Fitting a nanobody to a Sphingobacteriaceae thioesterase

How do you hold on to a surface that mixes grease with charge? Our site on this Sphingobacteriaceae thioesterase spans strands, loops and a helix, where hydrophobic side chains lie among glutamates and lysines. A binder has to cover the former without stranding the latter away from water.

Here is the target: MFTKPHEVHLRWSDLDPNFHLRHSSYYDLASQHRMDMLNSYGLTTTVMQEQYFAPVLLREECIFHREIRADDKIHIRLGLKEVINEGTRWTLVHQFTNFNNKRMAELTVDISWLNLKTRRLARPLPEIVKALYNSIMSEIG

And here is the starting nanobody: EVQLVESGGGLVQAGESLRLSCAASGSISKGAIMGWYRQPPGKQREGVAAIWGESAPSYAESVKGRFAISKANAKNTVYLQMNSLRPEDTAVYYCKVFAGGSGYWGQGTQVTVSS

Numbering runs sequentially along each chain, with no antibody scheme. Every structure here is computed, and every statement about binding rests on prediction, not measurement. All changes are to the binder, and each round is made from, and compared with, the best design so far.

We begin with I33V in CDR1 and F98H in CDR3. I33 lies against target V83, E86 and G87, and F98 against target E82, V83, Y133 and M137. This binder is predicted to bind more strongly, and we keep both changes. V33 meets the target's V83 and Y133, while H98 adds hydrogen bonds to its Y133 and L80 backbone. Those bonds may help, but the credit is shared.

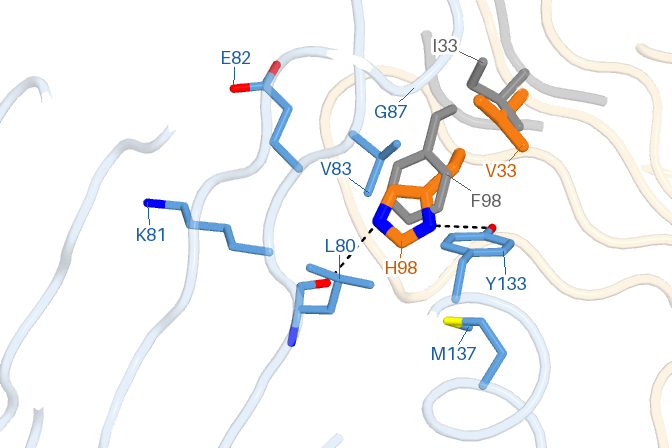
F98H and I33V near target L80, V83 and Y133, with old side chains gray, new ones orange and target residues blue. Only one of the repeated predictions is pictured each time, with dashes for its possible hydrogen bonds; a bond that most other predictions lack is treated as absent in the text.

Round two tries S58A in CDR2, where serine only grazes target K130 and N134. It makes for a far worse binder in the model, and we drop it. No reliable pose emerges, and such light contacts don't explain the loss.

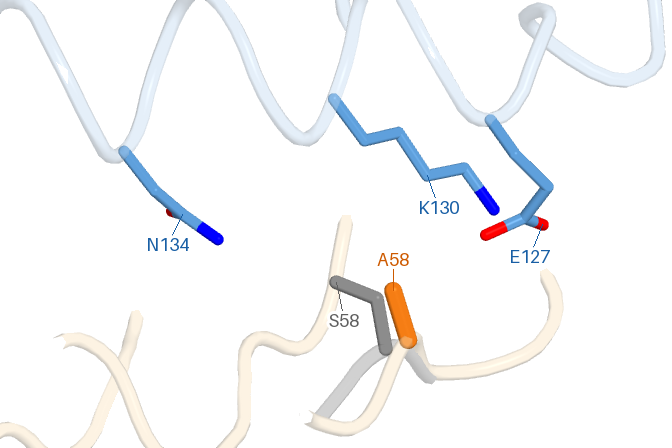
S58A beside target E127, K130 and N134.

Round three combines G31N, V33L and H98N. G31 bonds backbone to backbone with target E86, while V33 and H98 share target V83 and Y133. The predicted outcome is a large loss of affinity, so none stays. Without a trustworthy pose, we cannot assign blame.

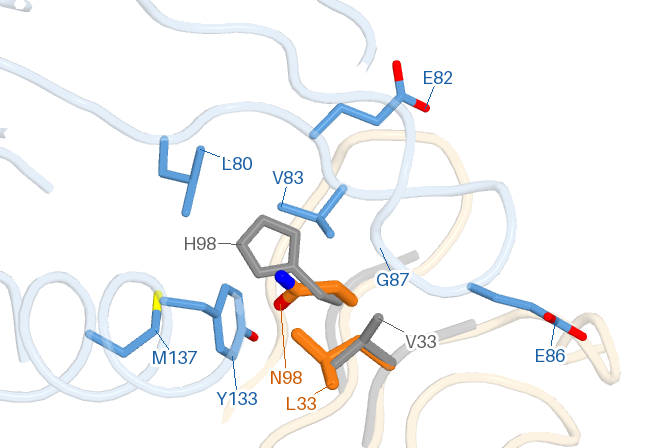
H98N and V33L, laid onto the earlier pose, near target V83, Y133 and M137.

Round four pairs G31N with W52F in CDR2. G31 has its backbone bond to target E86, and W52 rests on target G87, L125, K130 and Y133. The pair is computed to enhance affinity and goes forward. N31 retains the bond and leans on that glutamate; F52 trades target G87 for E86. Perhaps the smaller ring lets neighbours settle, since binder Y37 and A50 now reach target Y133.

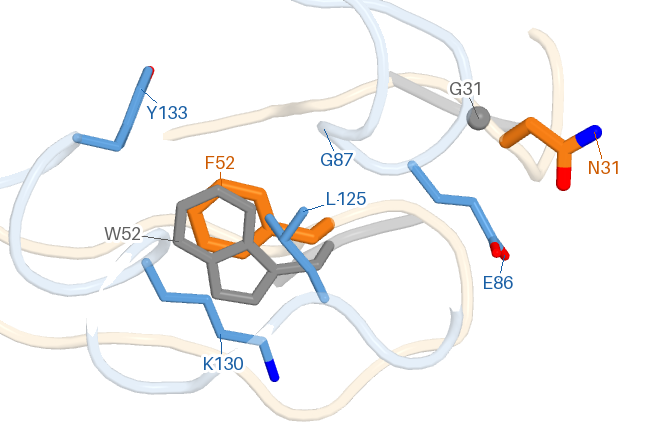
W52F and G31N near target E86, L125, K130 and Y133.

Round five brings V33I, A99D and G100S. V33 touches target V83 and E86; in CDR3, A99 has no steady partner and G100 bonds through its backbone to target E82. We expect weaker binding, and keep none. D99 finds no partner either, S100 only brushes the strand, and N31 loses its bond to target E86. Lost backbone bonds may be the cost.

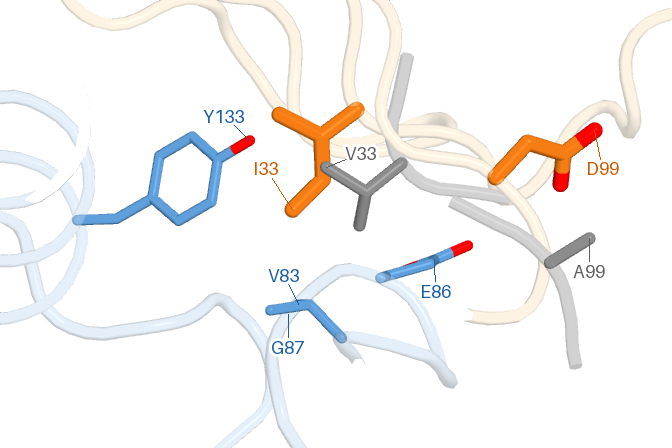
V33I and A99D, with target V83, E86, G87 and Y133.

Round six makes A56T and P57T in CDR2, plus H98M. A56 has a backbone bond to target K130, P57 has no regular contact, and H98 touches target V83 and bonds to Y133. Together they make a better predicted binder, and all stay. T57 takes over the backbone bond, T56 hydrogen-bonds to target E86 and touches L125, and M98 lies across target E82, V83 and M137. Either loop could be responsible.

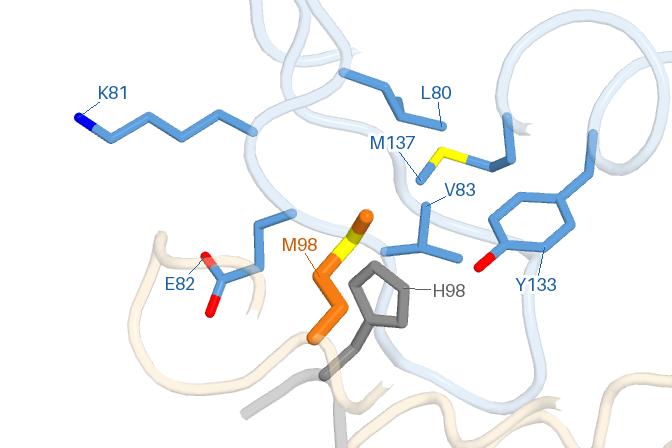
H98M among target L80, E82, V83, Y133 and M137.

Round seven tries V33S and E54D. V33 sits against target V83, and E54, in CDR2, bonds through its backbone to target E86. Predicted affinity falls steeply, and both are discarded. There is no dependable pose, though serine would plausibly cover a hydrophobic partner poorly.

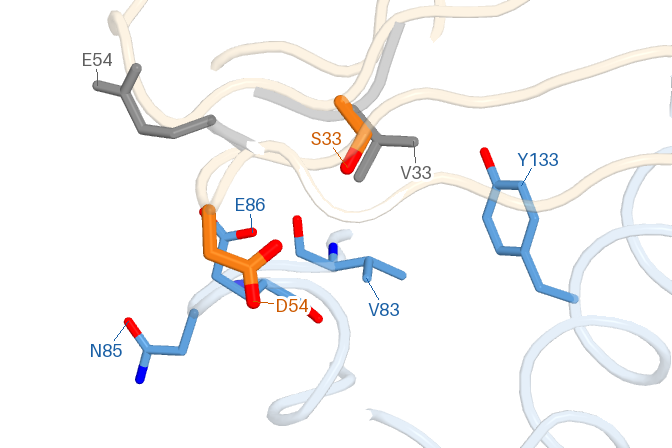
V33S and E54D, laid onto the earlier pose, near target V83, E86 and Y133.

Round eight is T56V, at the threonine that hydrogen-bonds to target E86. The change is modelled as affinity-reducing, so threonine stays. Valine still touches target E86 and L125, but the hydrogen bonds go, as does a backbone bond from neighbouring S55. The two side chains have nearly the same shape, which points to the hydroxyl as what matters.

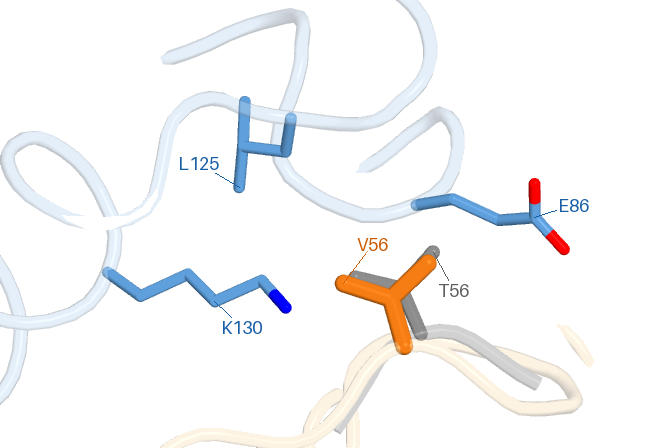
T56V beside target E86, L125 and K130.

Round nine takes G53Y in CDR2 with M98F. G53 skims target E86, and M98 contacts target E82, V83 and M137. This binder is predicted to bind far more weakly and is set aside. It has no convincing pose. The starting design accommodated F98, so crowding by tyrosine is a suspect, though unproven.

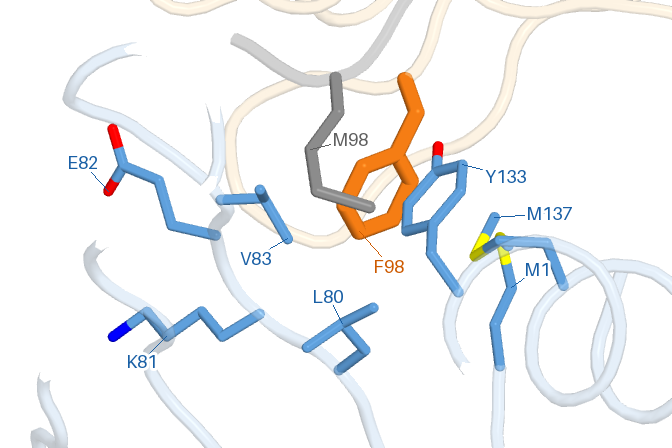
M98F among target L80, E82, V83, Y133 and M137.

Round ten changes CDR3 with K96D and S102G. K96 rests on target M137, and S102 hardly reaches target K81. The model gives a much worse binder, and we keep neither. G102 gains a backbone bond to that lysine, but D96 nearly leaves the methionine, and S55 loses its bonds to target E86. A short carboxylate is probably a poor substitute for lysine's long carbon chain.

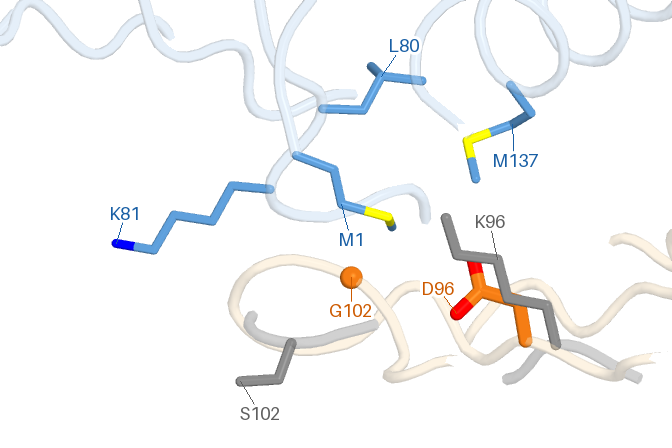
K96D and S102G near target L80, K81 and M137.

Round eleven tests M98N alone, at the methionine spanning target E82, V83 and M137. The prediction is a loss of affinity, so methionine remains. Asparagine bonds to target Y133 but gives up the packing, apparently a poor exchange.

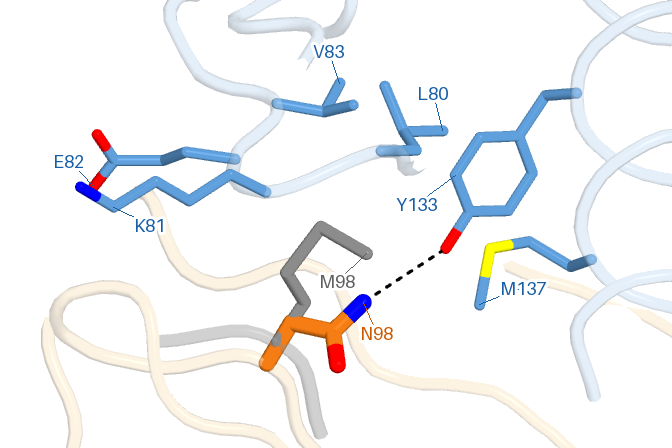
M98N near target V83, Y133 and M137.

Round twelve is G100E, where glycine now just brushes target E82. It is computed to be about affinity-neutral and is not adopted. Glutamate makes equally faint contact, perhaps leaving its charge in water.

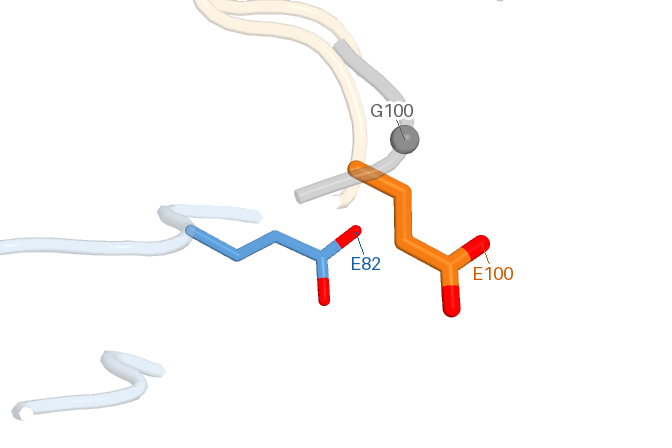
G100E beside target E82.

Round thirteen tries M98A, again at the side chain covering target E82, V83 and M137. We expect much weaker binding, and leave it behind. Alanine only grazes target Y133. Its greater loss than asparagine's suggests that this space needs filling.

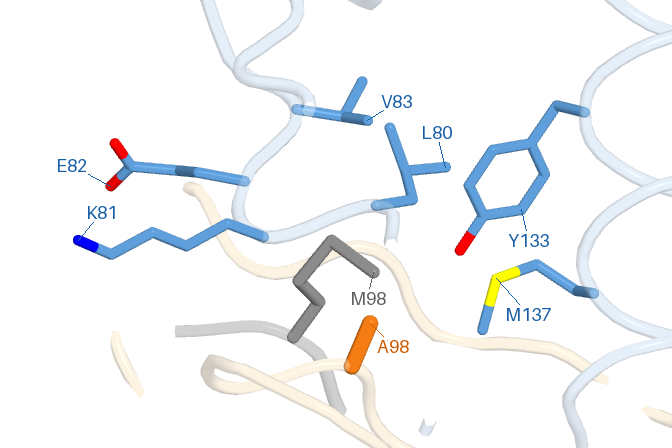
M98A near target V83, Y133 and M137.

Round fourteen makes G101L in CDR3, where glycine lightly touches target K81 and E82. This makes for a better predicted binder, and we carry it forward. Leucine nestles against target F2, G79, K81 and V93, with a backbone bond to M1, while binder K96 reaches target G141. Covering a further, largely hydrophobic patch is the likely benefit.

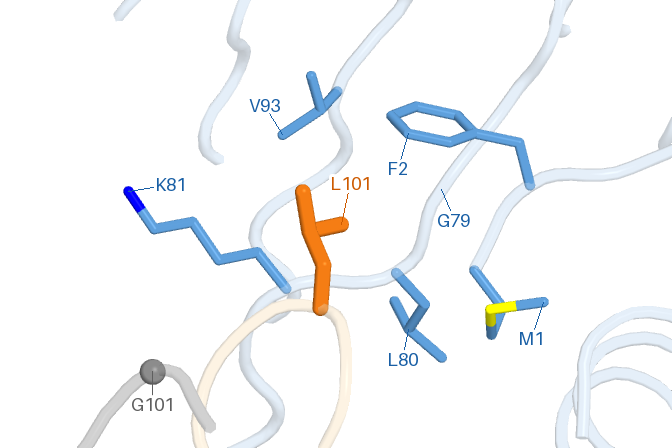
G101L near target M1, F2, G79, K81 and V93, with the old binder laid onto the new pose.

Round fifteen tries F52I, at the ring touching target V83, E86, G87 and Y133. Predicted affinity drops, so phenylalanine stays. Isoleucine retains only the tyrosine contact, and binder E54 comes close to the like charge of target E86. A branched chain seems unable to cover what the flat ring does.

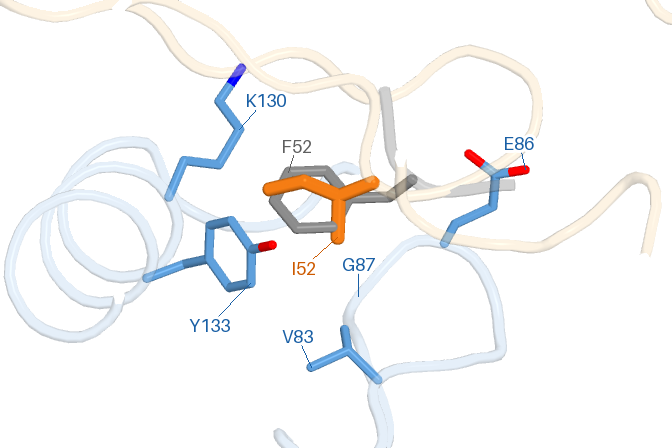
F52I among target V83, E86, G87 and Y133.

Round sixteen pairs T57P with L101G. T57 has its backbone bond to target K130, and L101 covers the patch around target F2. The pair is modelled as strongly affinity-reducing and is dropped. Proline keeps the bond, but glycine vacates the patch, bonding only to the backbone of target K81. That fits the leucine's value, though proline may contribute, since T56 also loses packing.

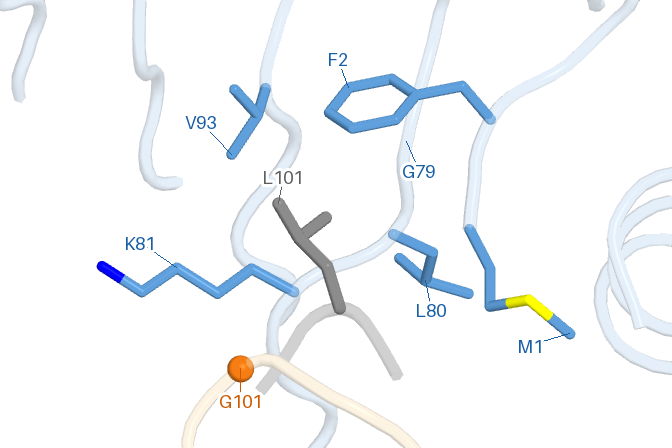
L101G near target F2, G79, K81 and V93.

Round seventeen is E54A, at a residue whose backbone bonds to target E86. This binder is predicted to bind about as strongly, and we stay with glutamate. Alanine makes the same bond, so the side chain appears dispensable.

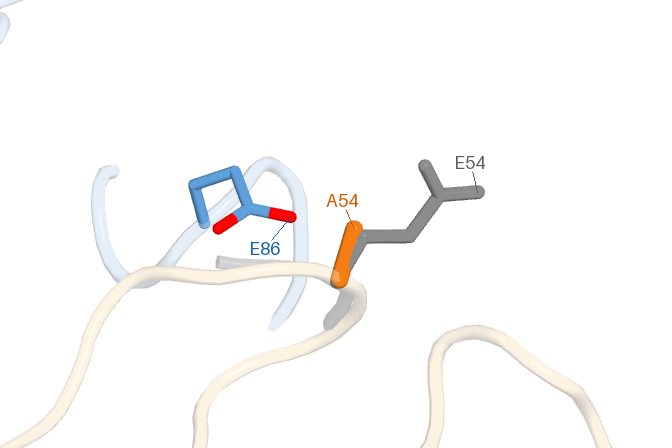
E54A beside target E86.

Round eighteen combines G100A and L101F. G100 now bonds backbone to backbone with target K81, and L101 bonds to target M1 while covering its patch. The result is a far worse computed binder, and neither change stays. Both backbone bonds vanish, although F101 still touches target F2, K81 and V93. Either added bulk or lost glycine flexibility could displace the loop.

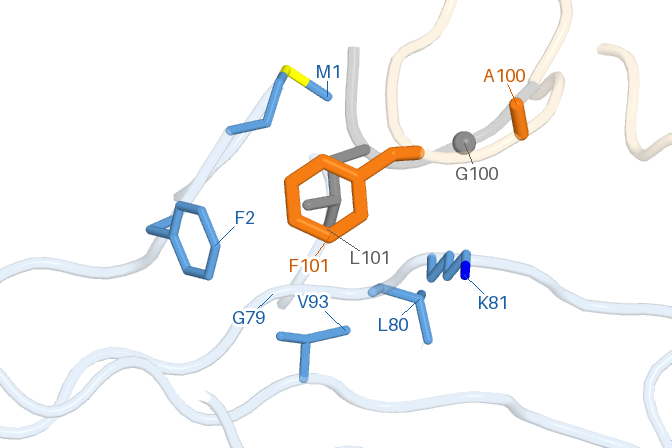
L101F and G100A near target F2, K81 and V93.

The best design overall is therefore that of round fourteen, carrying G31N, I33V, W52F, A56T, P57T, F98M and G101L. It is predicted to bind far better than the start, with moderate confidence in the modelled interface.

Here is its sequence: EVQLVESGGGLVQAGESLRLSCAASGSISKNAVMGWYRQPPGKQREGVAAIFGESTTSYAESVKGRFAISKANAKNTVYLQMNSLRPEDTAVYYCKVMAGLSGYWGQGTQVTVSS

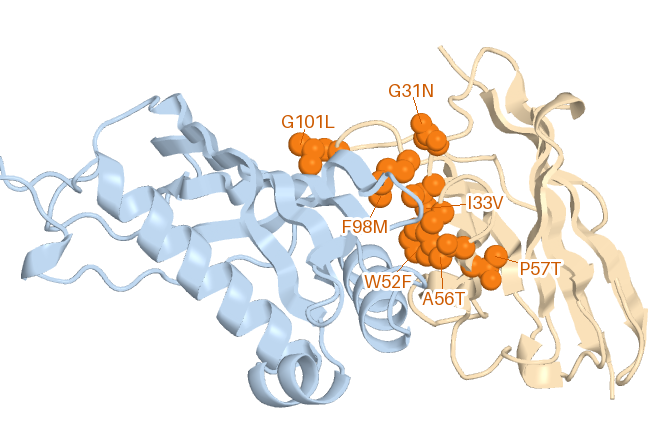
The whole final complex, with the target pale blue, the binder pale orange and side chains that differ from the start as orange spheres.

So what does this target want? The predictions favor hydrophobic cover of its V83, Y133 and M137, supplied by a long, flexible M98, an aromatic F52 and a compact V33, though that valine is never tested alone. They favor leucine at binder position 101 for the patch around target F2 and V93. For target E86, they favor the hydroxyl of T56, supported by S55 and the CDR2 backbone.

They argue against short side chains at binder position 98, isoleucine at 52, valine at 56 and alanine at 58. More tentatively, from combined changes, they favor keeping G53 and K96 and avoiding a ring at 101. Alanine at 54 and, before leucine arrives next door, glutamate at 100 make little predicted difference.